# Substitutions in a minibinder designed against ThiF

The target was the Bacillus thiamine biosynthesis protein ThiF.

Target sequence: MRCEAGEKIEIISKSYLSLFSRQQFHQFFNEQENIVYIDTGNDAVDLIKGNPSEETIKQQEESGYTGQTVTGLRVKGETILAPVAELYPDVLTDEDTIAPSDISCDQVIVSQPQRRITNQYSALAVNNMLNFIVNQYLIVNHHMVFHAKKGYSRAFPVTEEQRQLFNLTNKGIKE

Starting binder sequence: MGLAANIMIVPPEDAEDTEEARREARDRLADIVNEQYALDDDGTDEYHVDGPFKIHMVITRRRR

Predicted starting complex, target first:
Amino acid sequence: MRCEAGEKIEIISKSYLSLFSRQQFHQFFNEQENIVYIDTGNDAVDLIKGNPSEETIKQQEESGYTGQTVTGLRVKGETILAPVAELYPDVLTDEDTIAPSDISCDQVIVSQPQRRITNQYSALAVNNMLNFIVNQYLIVNHHMVFHAKKGYSRAFPVTEEQRQLFNLTNKGIKE
Amino acid sequence: MGLAANIMIVPPEDAEDTEEARREARDRLADIVNEQYALDDDGTDEYHVDGPFKIHMVITRRRR
Repeated sequence: MRCEAGEKIEIISKSYLSLFSRQQFHQFFNEQENIVYIDTGNDAVDLIKGNPSEETIKQQEESGYTGQTVTGLRVKGETILAPVAELYPDVLTDEDTIAPSDISCDQVIVSQPQRRITNQYSALAVNNMLNFIVNQYLIVNHHMVFHAKKGYSRAFPVTEEQRQLFNLTNKGIKE
Repeated sequence: MGLAANIMIVPPEDAEDTEEARREARDRLADIVNEQYALDDDGTDEYHVDGPFKIHMVITRRRR
């Protein structure tokens, strides 16, 4: 549930309640014959309860600069590109998913701030994937990782065989 | 937990596959992503973008 007094009516649709967590997306992906599933996530700043040591404070200050974008692909009921939960199984533990009850508890005690520069790296990675998939019916990269403080982004390209198997239509993708 | 986006792209039921339709869908998706990643509030927002594909996008923001 959002931290809200009202809803954001022009943005919210009816289906957000049914596909909310990474567990739900992962299950839905595995049930589809043909689907592309893009998941991006940033590491949040590590928040420590209580009176942290100097080392813990330094760790918190260095956190929150990394993230990834993963594109899963199923074609004709077969997984051609592994989705995020196969590459990063920890996403299924749901500590990073916004569940209203979980967020309320943590937010009362400690907030988990986001670093804007890391968010910008994530947005670029998502836009990169969407640009080629939507405009050219092309998946170039299986996944990407980035570090906004060190200033790098690294892509892991699909194989030529995987590229050739990409198909989102009933007929198949011409490529 | 940080900023997360979960995007599902499924085959369309009735594909209108023109260069114009692809361009419009791409531009709308980029606008959504760029706006959502610039917001400072917490929230989960959902979008459906129609075109050559059916795209369901959920973006979760957390900063408090």

All structures and effects on binding were computed predictions, not measurements.

1. The binder bearing asparagine 6 to leucine was predicted to engage the target about as tightly as the starting design, which remained the incumbent. In the first strand, leucine gave up a hydrogen bond to target Tyr37 but added contacts with target Phe28 and Ile35. The pose shifted, and the gains and losses may have cancelled.

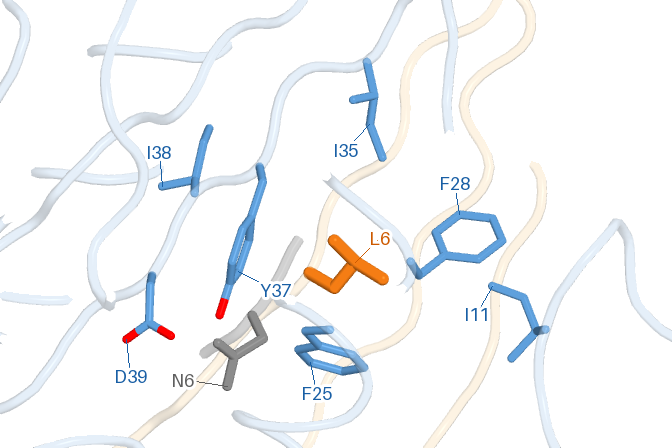
Asparagine 6 to leucine, with the old side chain gray, the new one orange, and target residues including Phe25, Phe28, Ile35 and Tyr37 blue. In every panel, a dashed line is a polar contact in that particular model; the description keeps to bonds found in a majority of the models.

2. Methionine 8 to alanine, also in the first strand, seemed to help predicted binding greatly, and this variant became the incumbent. Methionine had lain against target Phe25, Phe28, Ile35 and Tyr37; alanine kept only the phenylalanines. The pose shifted and binder Val10 reached target Phe28, suggesting that a smaller side chain let the strand settle better against this hydrophobic patch.

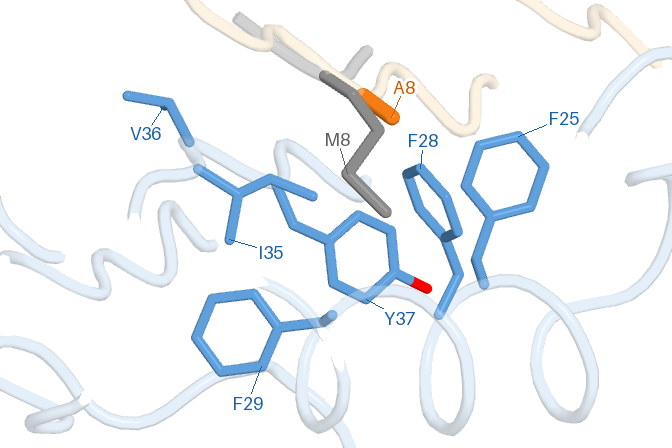
Methionine 8 to alanine, with target Phe25, Phe28, Ile35 and Tyr37.

3. Against the incumbent, the variant combining glutamate 13 to tyrosine with aspartate 17 to valine lost heavily on predicted affinity. Both positions lay in a loop. Glutamate had made no lasting contact, and tyrosine only grazed target Thr169. Valine lost the aspartate's hydrogen bond and most of its packing with target Tyr137, a plausible cause, although neither substitution was tested alone.

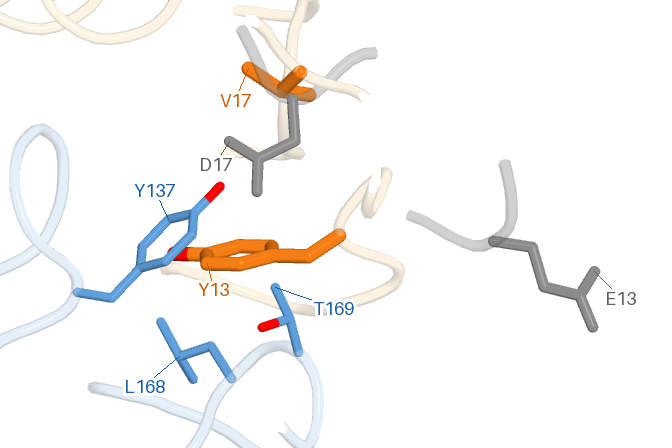
Glutamate 13 to tyrosine and aspartate 17 to valine, with the old binder laid onto the new pose beside target Tyr137, Leu168 and Thr169.

4. With aspartate 17 to isoleucine and histidine 48 to tyrosine, the modelled association was far weaker than in the incumbent. Isoleucine lost hold of target Tyr137, while the second-strand tyrosine merely brushed target Glu10 and Ile12, where histidine had lacked a stable partner. The pose shifted, costing binder Ile7, Ile9 and His56 their packing against target Ile38, Val36 and Leu19, respectively.

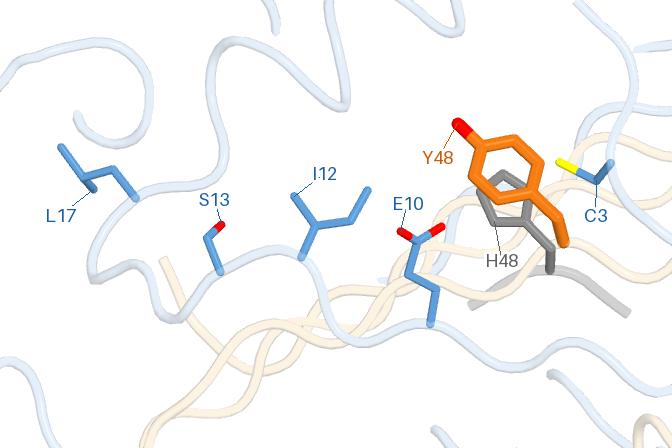
Histidine 48 to tyrosine, with target Glu10, Ile12, Ser13 and Leu17.

5. The proline 11 to leucine variant was expected to bind more weakly than the incumbent. Proline, at the end of the first strand, had rested against target Asn34, whereas leucine only skimmed target Asn170. Binder Leu3 gained other contacts but lost its backbone hydrogen bond to target Asn42, so the rigid proline may have helped keep the strand aligned.

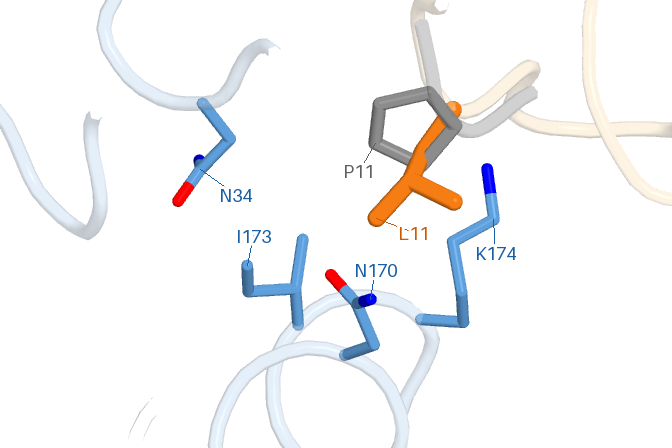
Proline 11 to leucine, with target Asn34 and Asn170.

6. Aspartate 17 to leucine and leucine 29 to phenylalanine, applied together, yielded a far looser predicted binder. In the incumbent, the aspartate bonded to target Tyr137 and the helical leucine lay against target Leu130 and Val134. The variant could not be placed reliably, so its contacts offered no explanation. As in variants 3 and 4, a hydrophobic residue at position 17 accompanied a large loss.

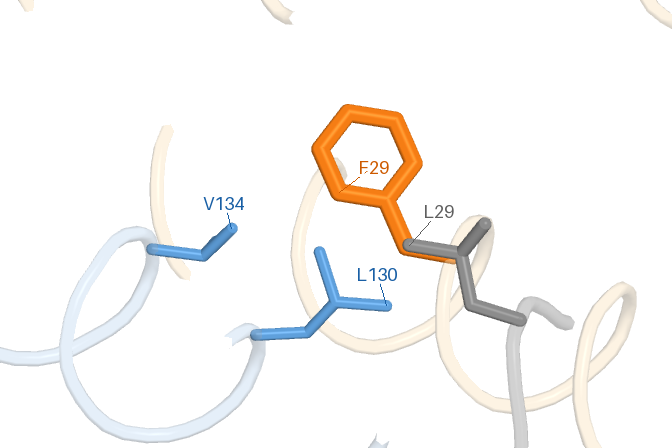
Leucine 29 to phenylalanine, with target Leu130 and Val134.

7. The binder bearing isoleucine 7 to leucine and aspartate 14 to tryptophan was predicted to engage the target less tightly than the incumbent. Leucine preserved the contacts with target Ile38 and Leu130, and tryptophan brought a previously free loop position against target Tyr137 and Lys171. However, the pose shifted and the first strand lost packing with target Phe28 and Val36, which possibly outweighed the additions.

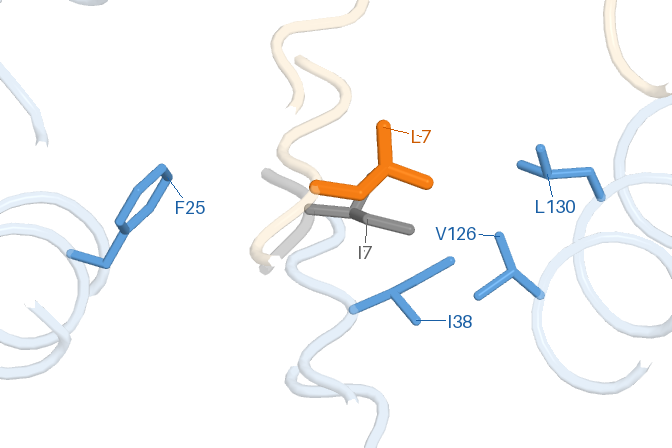
Isoleucine 7 to leucine, with target Phe25, Ile38, Val126 and Leu130.

8. Tyrosine 37 to phenylalanine together with histidine 56 to threonine seemed to help predicted binding, and both were carried forward. On the binder's helix, the ring traded target Asn119 for Val126, a suitable neighbor for a side chain lacking the hydroxyl. In the third strand, threonine gave up histidine's hydrogen bond to the target Leu19 backbone and only grazed target Phe25. Hydrogen bonds also appeared from binder Asn6 and Arg22 to target Asp39 and Asn135, respectively. Neither substitution could be credited alone.

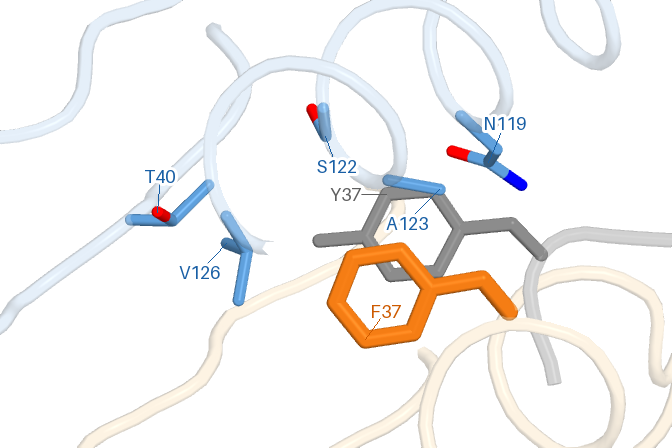
Binder tyrosine 37 to phenylalanine, with target Asn119, Ser122, Ala123 and Val126.

9. Against the new incumbent, the alanine 4 to threonine variant roughly tied on predicted affinity and was not retained. Alanine had lightly touched target Thr40 and Gly41, and threonine sat more firmly against the glycine. This first-strand position apparently had room for the larger residue without benefiting from it.

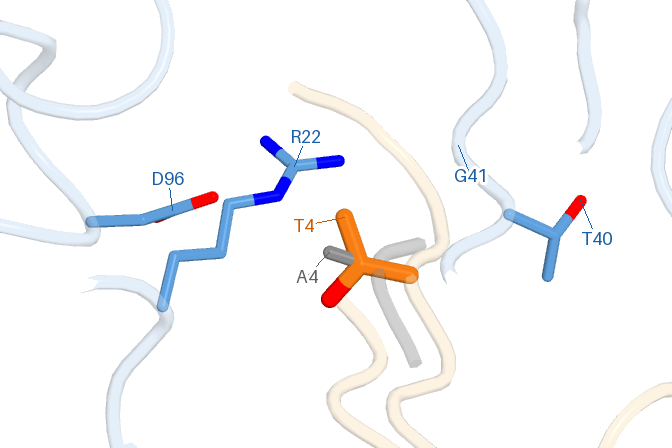
Alanine 4 to threonine, with target Thr40 and Gly41.

10. With asparagine 6 to aspartate and proline 12 to asparagine, the modelled association was stronger than in the incumbent, which this variant replaced. Aspartate kept the hydrogen bond to target Tyr37 but lost that to target Asp39, now a nearby like charge. Loop position 12 had no stable contact before or after. These local changes did not explain the gain, although a shifted pose brought binder Pro11 and Phe53 against target Leu168.

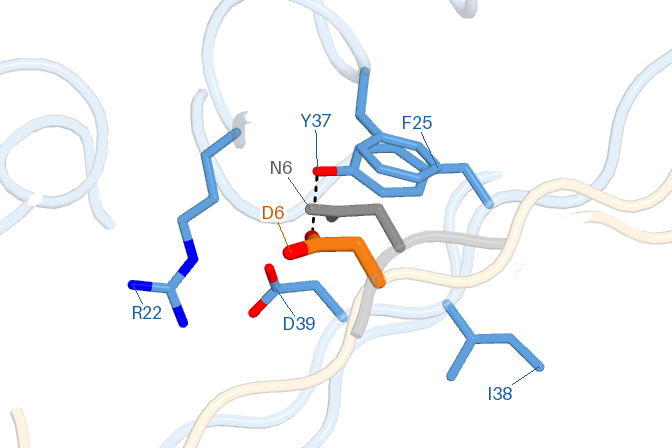
Asparagine 6 to aspartate, with target Phe25, Tyr37 and Asp39.

11. The arginine 26 to leucine variant was expected to bind on par with the incumbent and was set aside. This helical position lost a hydrogen bond to target Asn131 and contact with target Asn135, but reached target Leu130. Hydrophobic packing may have compensated for the polar interaction.

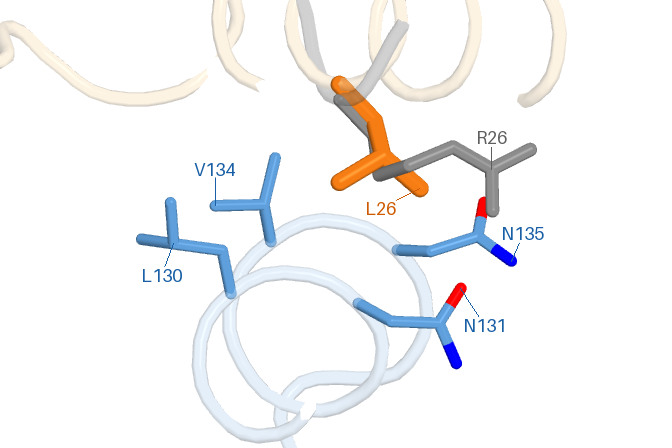
Arginine 26 to leucine, with target Leu130, Asn131 and Asn135.

12. Alanine 25 to glycine and aspartate 42 to alanine yielded a binder predicted to be about equivalent to the incumbent, which stood. Helical position 25 brushed target Val134 with either residue, and loop position 42 had no lasting contact, consistent with both being peripheral.

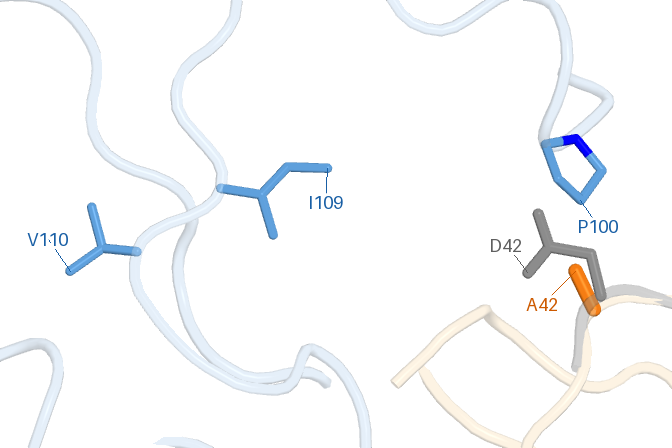
Aspartate 42 to alanine, with target Pro100, Ile109 and Val110.

13. The binder bearing glycine 43 to asparagine was predicted to engage the target about as tightly as the incumbent and was not kept. Neither residue made persistent contact from this second-strand position. A new hydrogen bond between binder Glu46 and target Ser18 brought no evident benefit.

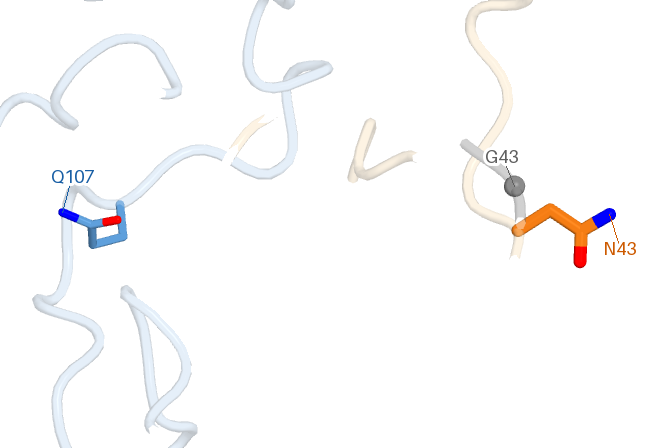
Glycine 43 to asparagine, with target Gln107.

14. Leucine 39 to serine with threonine 56 to serine seemed not to matter for predicted binding, leaving the incumbent unchanged. Loop position 39 had no steady partner in either form. Serine 56 lost the threonine's contact with target Leu19, suggesting that this contact was dispensable.

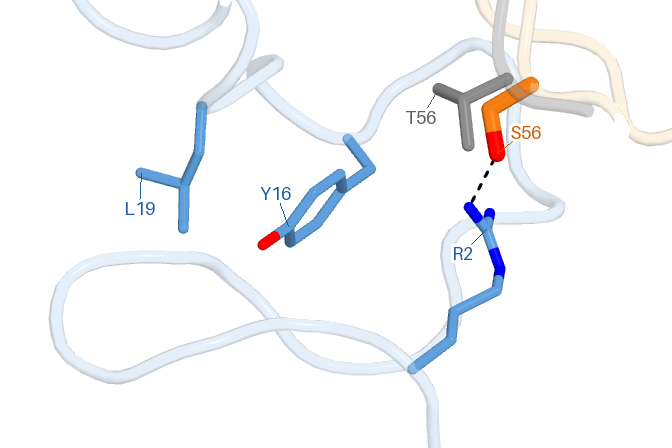
Threonine 56 to serine, with target Tyr16 and Leu19.

15. Against the incumbent, the methionine 1 to glutamate variant came out about level on predicted affinity and was not adopted. Glutamate replaced glancing contacts with target loops by a salt bridge to target Arg22. Such pairs often contribute little at a mobile, solvated chain end, which may have applied here.

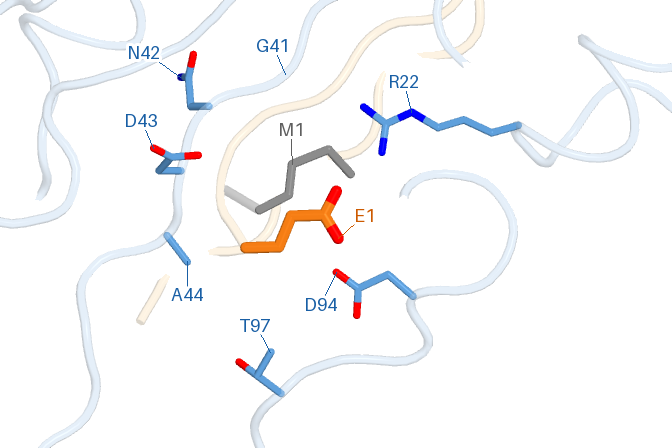
Methionine 1 to glutamate, with target Arg22, Asn42, Asp43 and Ala44.

16. In the arginine 22 to histidine variant, the modelled association was about as strong as in the incumbent, which was kept. The helical arginine had rested against target Asn135 and Tyr137; histidine hydrogen-bonded to that tyrosine and the target Val134 backbone. Binder Leu29 and Ile55 lost contact with the same valine, perhaps offsetting the new bonds.

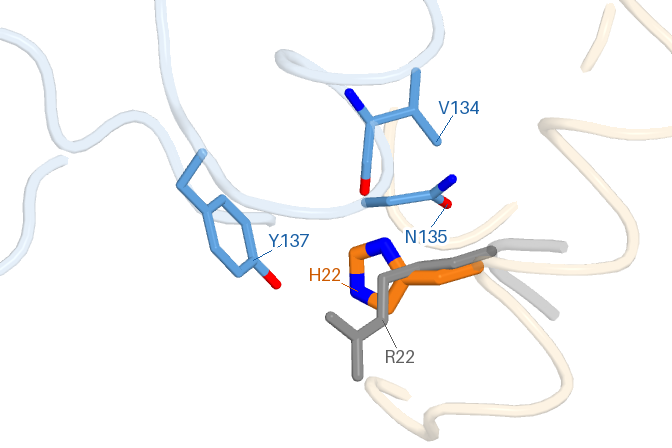
Binder arginine 22 to histidine, with target Val134, Asn135 and Tyr137.

17. The variant with aspartate 6 to asparagine and arginine 26 to leucine was expected to bind on par with the incumbent and did not displace it. Asparagine restored the hydrogen bond to target Asp39, and leucine repeated the exchange seen in variant 11. Since that exchange alone had been neutral, the gain in variant 10 probably did not require aspartate, although the position 12 substitution was never tested alone.

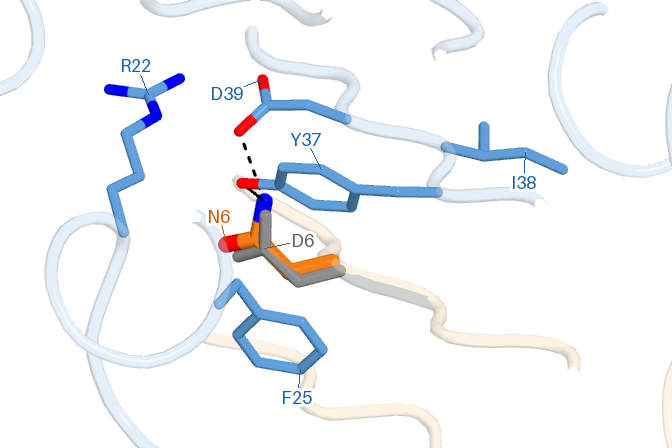
Aspartate 6 to asparagine, with target Phe25, Tyr37 and Asp39.

The best design overall was variant 10, carrying Asp6, Ala8, Asn12, Phe37 and Thr56. It had a confidently modelled interface and was predicted to bind far better than the starting design.

Final binder sequence: MGLAADIAIVPNEDAEDTEEARREARDRLADIVNEQFALDDDGTDEYHVDGPFKITMVITRRRR

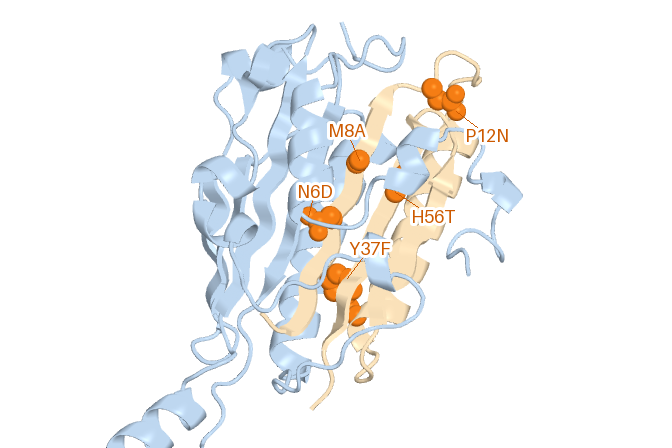
The final complex, with the target pale blue, the binder pale orange and the side chains that differ from the start as orange spheres.

Taken together, the predictions favored a first strand whose Leu3, Ala5, Ile7 and Ile9 paired backbone to backbone with target Asn42, Thr40, Ile38 and Val36. The clearest preferences along it were a small side chain at position 8, facing target Phe25 and Phe28, and proline over leucine at 11. The binder's helix presented hydrophobic Leu29, Val33 and Phe37 to the target helix spanning Ser122 to Val134, while binder Asp17 supplied a polar partner for target Tyr137. The binder's Phe37 with Thr56, and Asp6 with Asn12, were shown to be favored only as pairs.

Binder positions 1, 4, 6, 22, 25, 26, 39, 42, 43 and 56 tolerated the alternatives tried, and an extra hydrogen bond or salt bridge did not by itself ensure a gain. The predictions disfavored methionine's bulk at position 8, changes accompanied by loss of the first strand's pairing or its packing against target Val36, and every variant with a hydrophobic replacement for binder Asp17, although each of the latter also carried a second substitution.